# Mutating a minibinder against an Aquitalea Zn-binding protein

The target is a Zn-binding protein involved in type VI secretion, from Aquitalea.

Target sequence: MKRLIAVDGDKTTAGGTVHASGPGLIHGKKMAYENDPVSCPACGSTGQIICVGERHRLLSHGKRIALQDDECNCRCQPKPRLVVVGHANAHG

Starting binder: GPPVNVEFDISKMSEDEMLDQLEIILDQLNKSKRERRRYRRIIKREYKRVKKEKGSPTVKIQIN

This is the structural model for those sequences.
Amino acid sequence: MKRLIAVDGDKTTAGGTVHASGPGLIHGKKMAYENDPVSCPACGSTGQIICVGERHRLLSHGKRIALQDDECNCRCQPKPRLVVVGHANAHG
Amino acid sequence: GPPVNVEFDISKMSEDEMLDQLEIILDQLNKSKRERRRYRRIIKREYKRVKKEKGSPTVKIQIN
Repeated sequence: MKRLIAVDGDKTTAGGTVHASGPGLIHGKKMAYENDPVSCPACGSTGQIICVGERHRLLSHGKRIALQDDECNCRCQPKPRLVVVGHANAHG
Repeated sequence: GPPVNVEFDISKMSEDEMLDQLEIILDQLNKSKRERRRYRRIIKREYKRVKKEKGSPTVKIQIN
């Protein structure tokens, strides 16, 4: 169950946008973390990332890294899910 | 798979936080126990170098 790491600018299933905090970067983009804000135009609210589902390791320090299919806790029902499309452009 | 470039701003995180996050990234990339041990050794060396040098507090690692 390997879910891609969410980054700054990733979208939700409702067209929301992740605003990642860092301090880690992957491919030069800030990695998103638990509780990072997600703007959601569909419901007009700003939500936050809720980490859901199984993870391979418990963090002993810091915040959990957000992954594909984590939830956005905004006013939308059902809660939108993070959509991670990978970190590489498909143009080879 | 294609190489993955990871950076950590160590002015904003401890070495332990960095190592925990690296381990999660390596798990997501399906790296073996031997590979994870190797990348941990590499990043600990880079952490020490960056801590000692003037300049950007950024630790960088490429994962293949």

All structures and binding changes here are computed predictions, not measurements.

## The binder's first strand and first helix

With the starting design as the baseline, Asn5Ser/Asp16His leaves predicted affinity about the same. Binder position 5 hydrogen-bonds to target His27 backbone to backbone, which serine does as readily as asparagine. On the first helix, Asp16 rests against target His61, whereas His16 only grazes target Ser60. Neither mutation is kept.

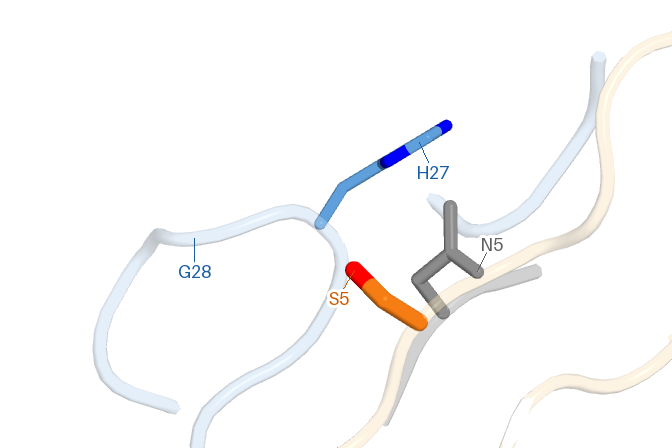
Asn5Ser beside target His27 and Gly28, with the old side chain gray, the new one orange and target residues blue. Throughout, dashed lines are the polar contacts of just the one model drawn; the text goes by what most predictions agree on, which may be fewer bonds.

With Gln28Ser/Arg36Val in place, the target is predicted to be engaged far better. Ser28, on the first helix, keeps glutamine's hydrogen bond to the target Arg3 backbone and its contact with target Ile5. Position 36, on the second helix, makes no lasting contact either way.

Meanwhile, binder Asp20 trades its salt bridge with target Arg57 for contact with Leu58 and a hydrogen bond to the Leu59 backbone. The shorter serine may let the helix settle differently, though the mutations are not tested separately. This variant becomes the baseline.

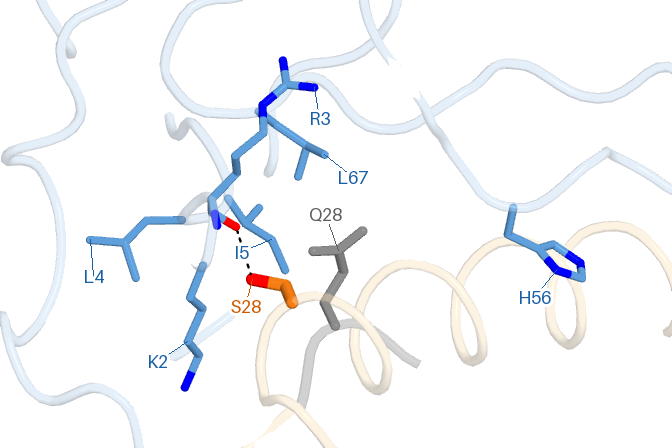
Gln28Ser with target Lys2, Arg3, Leu4 and Ile5.

The Asn5Val/Val6Tyr/Lys12Arg variant is a much weaker binder in the prediction. No reliable bound arrangement emerges, so its contacts are unknown. In the baseline, Asn5 pairs with target His27, Lys12 touches target Pro23, and Val6 skims target Leu25, Ile26 and Met31. Tyrosine might be too bulky there.

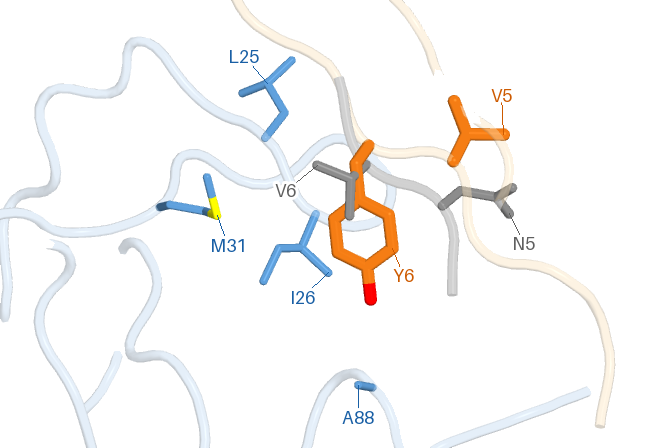
Asn5Val/Val6Tyr near target Leu25, Ile26 and Met31.

Relative to the baseline, Glu17Asp/Gln21Asn weakens the modelled association. Both helix side chains shorten by one carbon. Position 17 moves from touching target Gly62 to hydrogen-bonding with His61, while Asn21 retains the hydrogen bond to target Tyr33 and the packing against Tyr33 and Ile65. The cost may lie with binder Asp20, which loses its contact with target Leu58 and hydrogen bonds to Leu59 and Ser60.

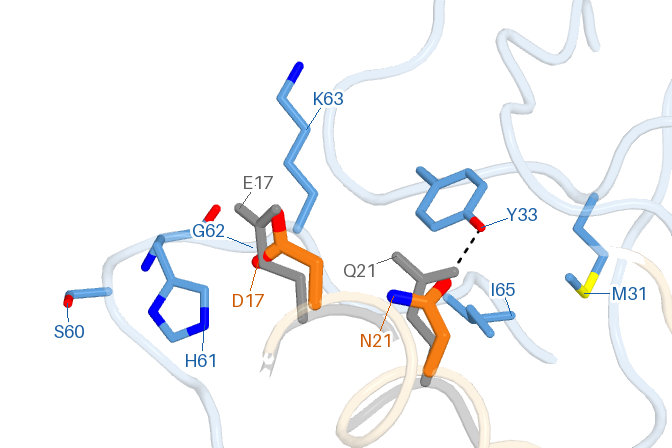
Glu17Asp/Gln21Asn with target Tyr33, His61, Gly62 and Ile65.

Introducing Val6Phe/Ser28Asp/Asn30Gln sharply lowers predicted affinity, and the binder cannot be placed with confidence. Loop residue Asn30 only brushes target Lys2 in the baseline, making the others likelier suspects. Position 6 again receives an aromatic ring, and Asp28 puts a charge where serine bonds to the target Arg3 backbone.

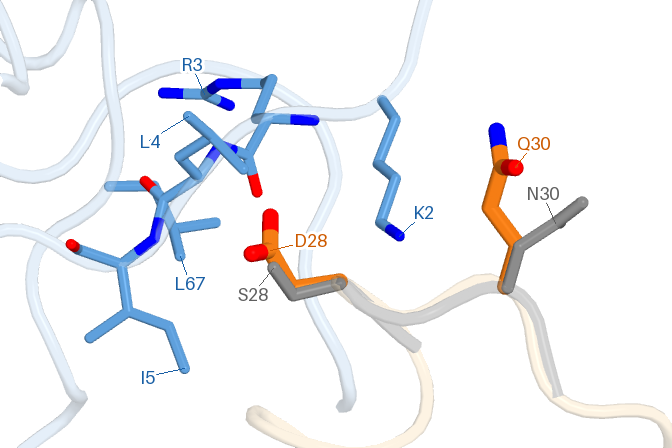
Ser28Asp/Asn30Gln laid onto the earlier design's pose, near target Lys2, Arg3 and Ile5.

For Gln21Asn/Arg34Lys, computed affinity falls below the baseline. Position 34, on the second helix, has no persistent contact before or after, and Asn21 still meets target Tyr33 and Ile65. Binder Asp20 again loses interactions with target Leu58, Leu59 and Ser60, suggesting that the shared Gln21Asn unsettles its neighbor in this background.

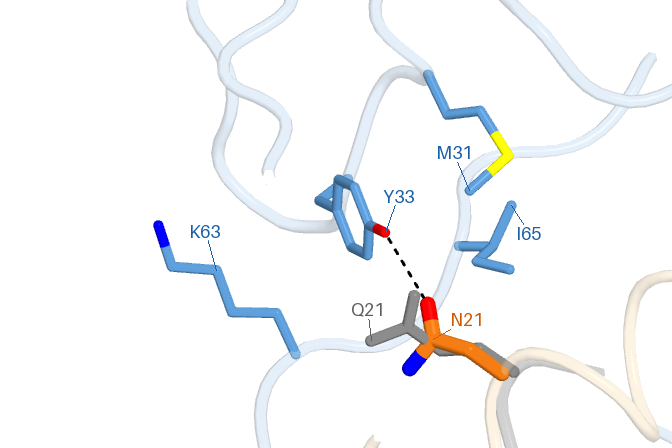
Gln21Asn among target Met31, Tyr33, Lys63 and Ile65.

Against the same baseline, Val6Gly/Glu23Asp greatly lowers expected affinity and leaves no dependable model of the complex. Glycine probably loosens a strand that valine's branched side chain supports, while Asp23 may fall short of target His56, which Glu23 touches. Either could be responsible.

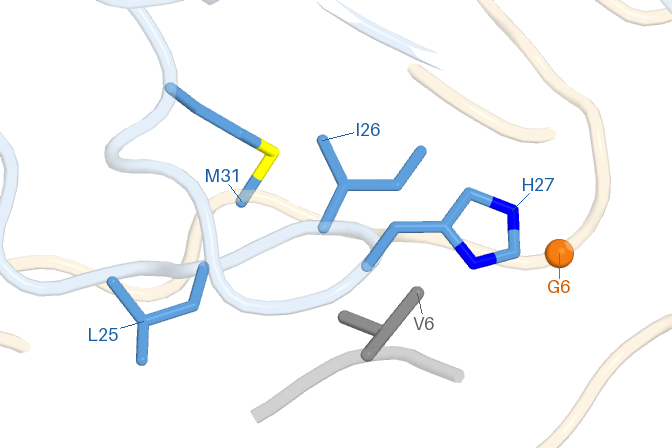
Val6Gly superimposed on the earlier design's pose, beside target Leu25, Ile26 and Met31.

With Gly1Leu/Pro2Leu/Glu17His, predicted engagement is far worse, and the binder's placement is again uncertain. Its first two residues have no regular target partner in the baseline, whereas Glu17 lies against target Gly62. That hints at position 17, but the more hydrophobic terminus could matter too.

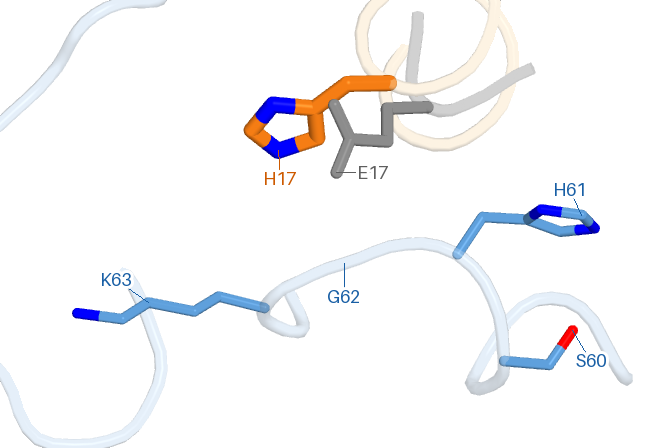
Glu17His next to target Ser60, His61, Gly62 and Lys63.

The Glu7Arg/Glu23Asp variant is predicted to bind much more weakly. On the strand, Arg7 preserves glutamate's backbone hydrogen bond and packing with target Leu25. On the helix, the shorter Asp23 nearly loses target His56. These small contact changes hardly explain so large a drop, and the charge reversal at position 7 may contribute.

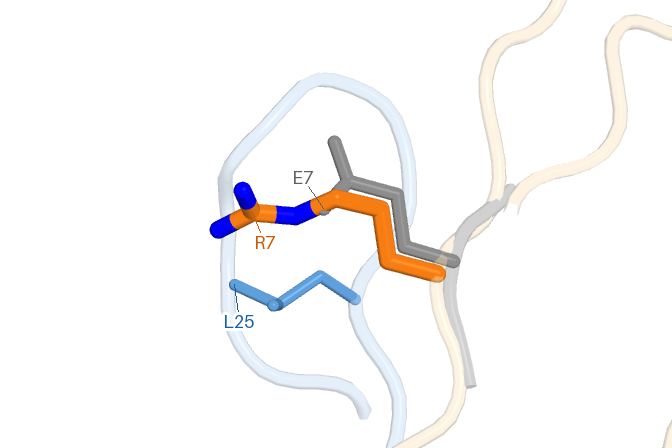
Glu7Arg alongside target Leu25.

## The helix face along the target's His56 to Ile65 stretch

Pro2Phe/Val4Ala/Asp20Arg greatly weakens the computed association. Baseline Asp20 hydrogen-bonds to target His56, Ser60 and the backbone of Leu59 and Ser60, whereas Arg20 merely leans on Ser60. A carboxylate can accept hydrogen bonds from backbone NH groups, and arginine's side chain cannot, so this is a plausible cause. Ala4 also loses valine's contact with target Ile26, and a new contact between Phe2 and target His91 does not compensate.

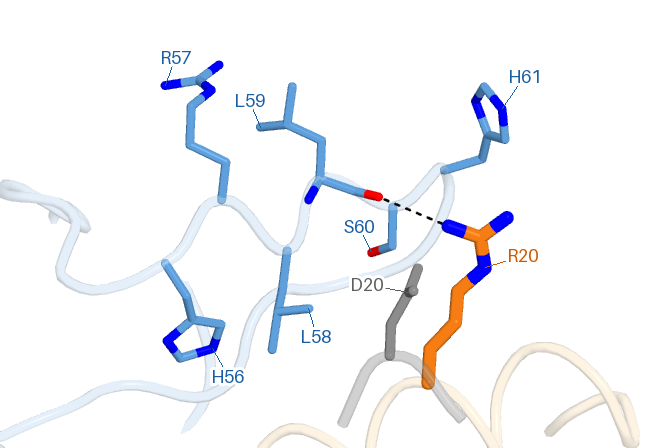
Asp20Arg against the target segment from His56 to His61.

Putting Glu17Arg/Ile24Leu into the binder lowers its predicted affinity steeply, with no trustworthy pose to inspect. Arg17 reverses the charge beside target Gly62, and Leu24 changes the branching of a side chain that rests on target Arg55. Added positive charge may be unwelcome along this arginine- and lysine-bearing stretch.

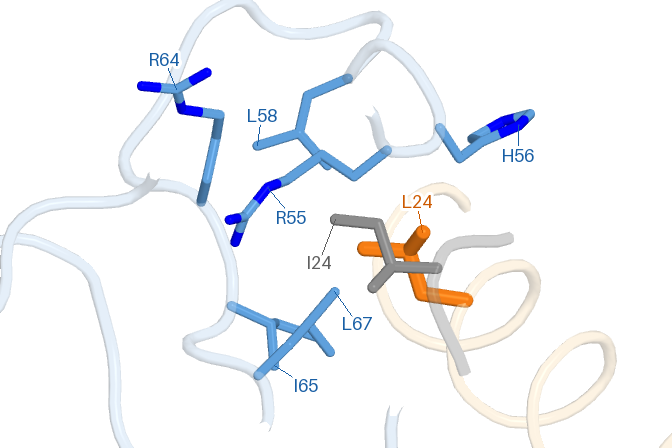
Ile24Leu with target Arg55, His56, Leu58 and Ile65.

For Val4Asp/Asp27Trp, modelled affinity is far below the baseline. Asp27 has no stable contact, while Trp27 spreads across target Lys2, Arg3, Arg55, His56 and Leu67. Asp4 gains a hydrogen bond to target His27 but gives up Ile26. Binder Asp9 and Lys12 also both let go of target Pro23, so the extra packing may come at the expense of strand pairing.

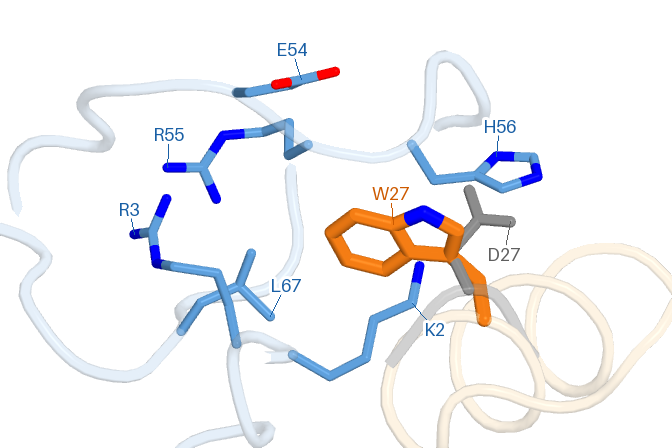
Asp27Trp among target Lys2, Arg3, Arg55, His56 and Leu67.

Compared with the baseline, Glu17Ile/Leu29Ile cuts predicted affinity heavily. Ile17 lies on target His61 instead of Gly62, and position 29, previously without a partner, reaches target His91. Binder Ser28 loses its hydrogen bond to the target Arg3 backbone, an anchor that the new contacts apparently cannot replace.

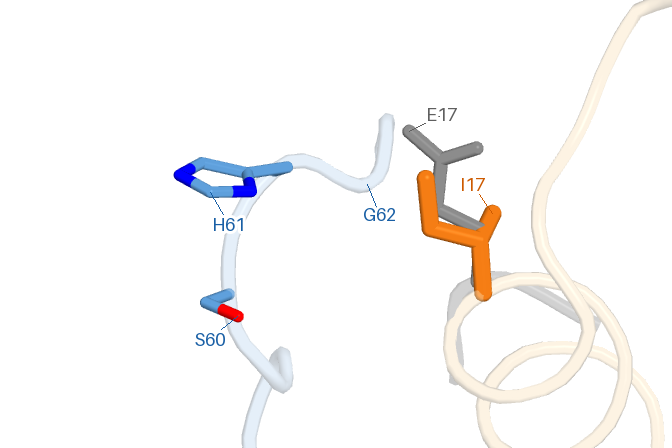
Glu17Ile beside target Ser60, His61 and Gly62.

With Glu17Asp/Gln21Asn/Ile24Glu in place, the target is engaged better in the prediction. Asp17 leaves target Gly62 to hydrogen-bond with Ser60, Asn21 holds target Tyr33 and Ile65, and this time binder Asp20 keeps its grip on target Leu58, Leu59 and Ser60.

Glu17Asp/Gln21Asn alone loses to the same baseline, so Ile24Glu makes the difference in this combination. Yet Glu24 gives up isoleucine's contact with target Arg55 and forms no lasting one of its own. Longer-range attraction to nearby target arginines is one possible reason. All three mutations enter the baseline.

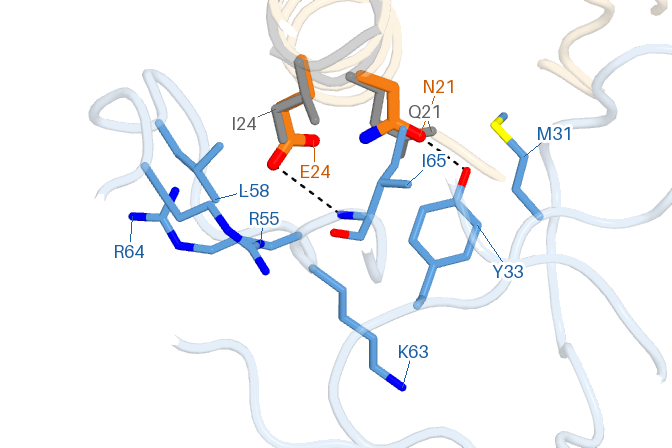
Gln21Asn/Ile24Glu with target Tyr33, Arg55, Arg64 and Ile65.

The Val4Leu/Asp20His variant is expected to bind far more weakly than this new baseline. His20 touches target Arg57 and Leu59 but makes none of aspartate's hydrogen bonds, and Leu4 keeps target Ile26 while losing His27. The bonds from binder Asp17 to target Ser60 and binder Ser28 to target Arg3 also disappear. Asp20 again looks important, although both of its replacements come with a mutation at position 4.

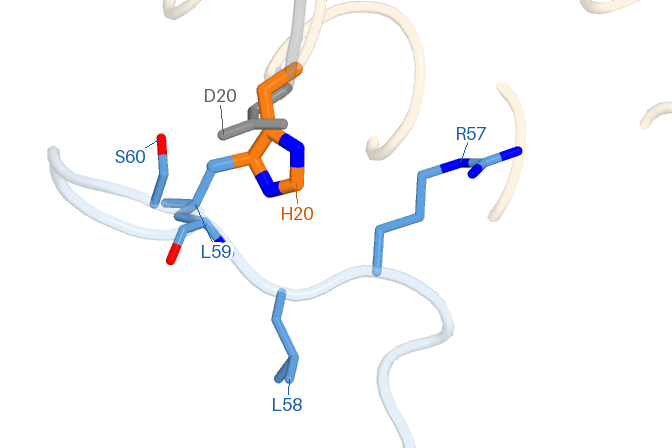
Asp20His facing target Arg57, Leu58, Leu59 and Ser60.

Pro3Leu/Glu24Trp severely weakens the predicted association. Position 3 only skims target His27 with either residue. Trp24 adds packing against target Arg55, Arg57 and Ile65, but binder Asp17 loses its bond to target Ser60, and Asp20 its bond to the target Leu59 backbone. The ring's bulk or the missing charge may disturb how the helix sits.

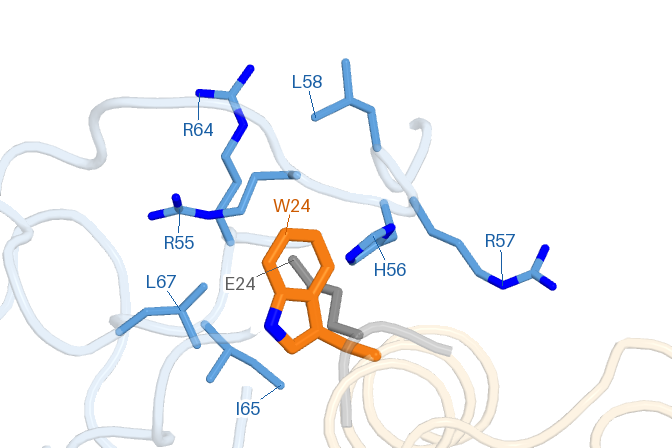
Glu24Trp among target Arg55, Arg57 and Ile65.

## The strand at target Leu25 and the helix from position 21 onward

Introducing Glu7Gln/Asn21Leu/Asp27Asn lowers computed affinity by a wide margin. Gln7 and Asn27 retain the contacts with target Leu25 and His56, respectively. Leu21 nestles among target Met31, Tyr33, Leu59 and Ile65 but cannot hydrogen-bond to Tyr33. The binder shifts, and its strand loses contacts with target Pro23, Gly24 and Ile26. The Tyr33 bond may help set the pose, though two negative charges are also removed.

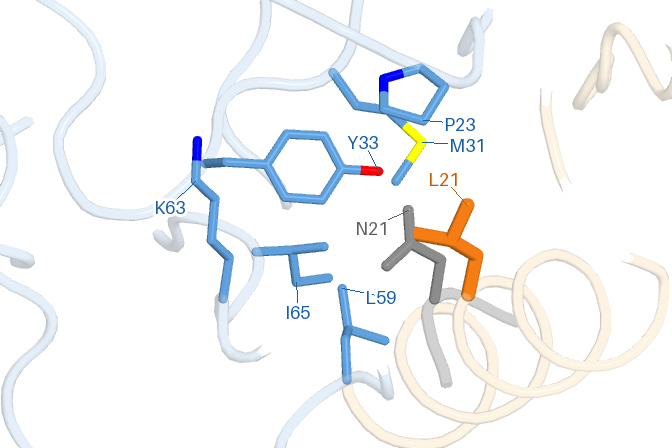
Asn21Leu with target Met31, Tyr33, Leu59 and Ile65.

For Glu24Arg/Ser28Gln/Asn30Arg, predicted affinity decreases. Arg24 gains contact with target His56 and Ile65 as binder Asp27 loses His56. Gln28 keeps the bond to the target Arg3 backbone and adds contact with Lys2, which position 30 still only brushes. Extra positive charge near a basic surface could be the cost, as could the longer side chain at 28.

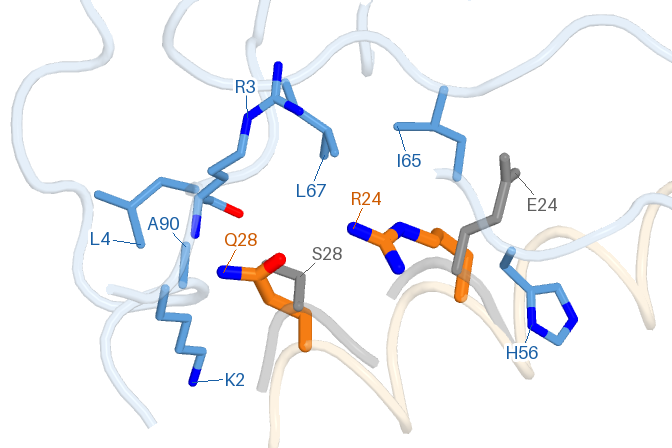
Glu24Arg/Ser28Gln near target Lys2, Arg3, His56 and Ile65.

Relative to the baseline, Glu7Arg/Glu24Asp lowers modelled affinity. Arg7 again maintains the pairing with target Leu25, and Asp24 makes only glancing contact with target Arg57 and Ile65. As with Trp24, the bonds from binder Asp17 to target Ser60 and Asp20 to the target Leu59 backbone are lost. Negative charge alone may not suffice at 24, but the reversal at 7 clouds that reading.

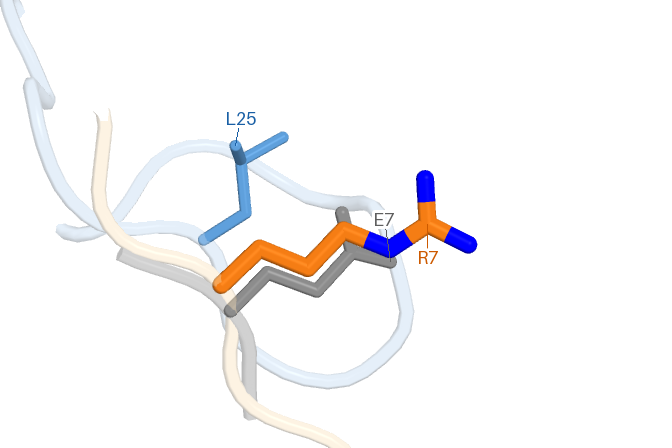
Glu7Arg next to target Leu25.

## The interface as a whole

The best design overall carries Glu17Asp/Gln21Asn/Ile24Glu/Ser28 in place of Gln28, together with Arg36Val, and is predicted to bind far better than the starting design.

Final binder: GPPVNVEFDISKMSEDDMLDNLEEILDSLNKSKREVRRYRRIIKREYKRVKKEKGSPTVKIQIN

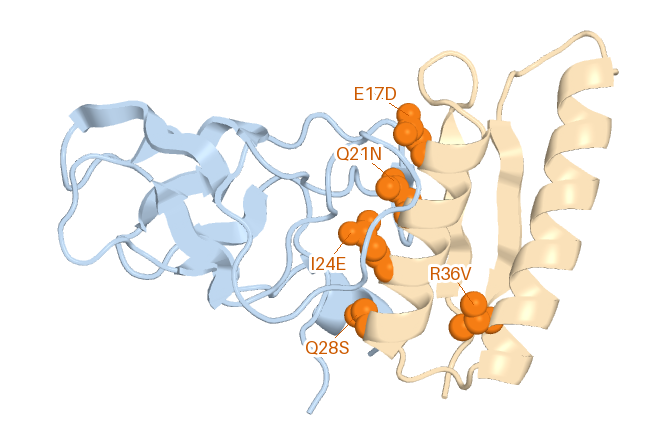
The final complex, with the target pale blue, the binder pale orange and side chains that differ from the start as orange spheres.

The predictions favor a binder that combines strand pairing with an acidic helix. Binder positions 5, 7 and 9 pair through their backbones with target His27, Leu25 and Pro23, supported by packing from binder Val4, Phe8 and Met13. Valine is the safest choice at 4 and 6, and glutamate at 7, although their replacements are only tested alongside other mutations.

On the helix, the favored side chains are mostly short and polar. Asp20 bonds to the target's Leu59 and Ser60 backbone, Asp17 to target Ser60, and Ser28 to the target Arg3 backbone. An amide at 21 bonds to target Tyr33, with Asp17 and Asn21 paying off only once Glu24 joins them. Ile25 supplies hydrophobic packing against target Ile5, Met31 and Ile65, and Asp27 rests on target His56.

The predictions argue against replacing Asp20, adding arginine to the binding face, or putting glycine or an aromatic ring at 6. They also disfavor variants with leucine at 21 or tryptophan at 24 or 27, which gain local packing while losing hydrogen bonds that appear to hold the binder in register.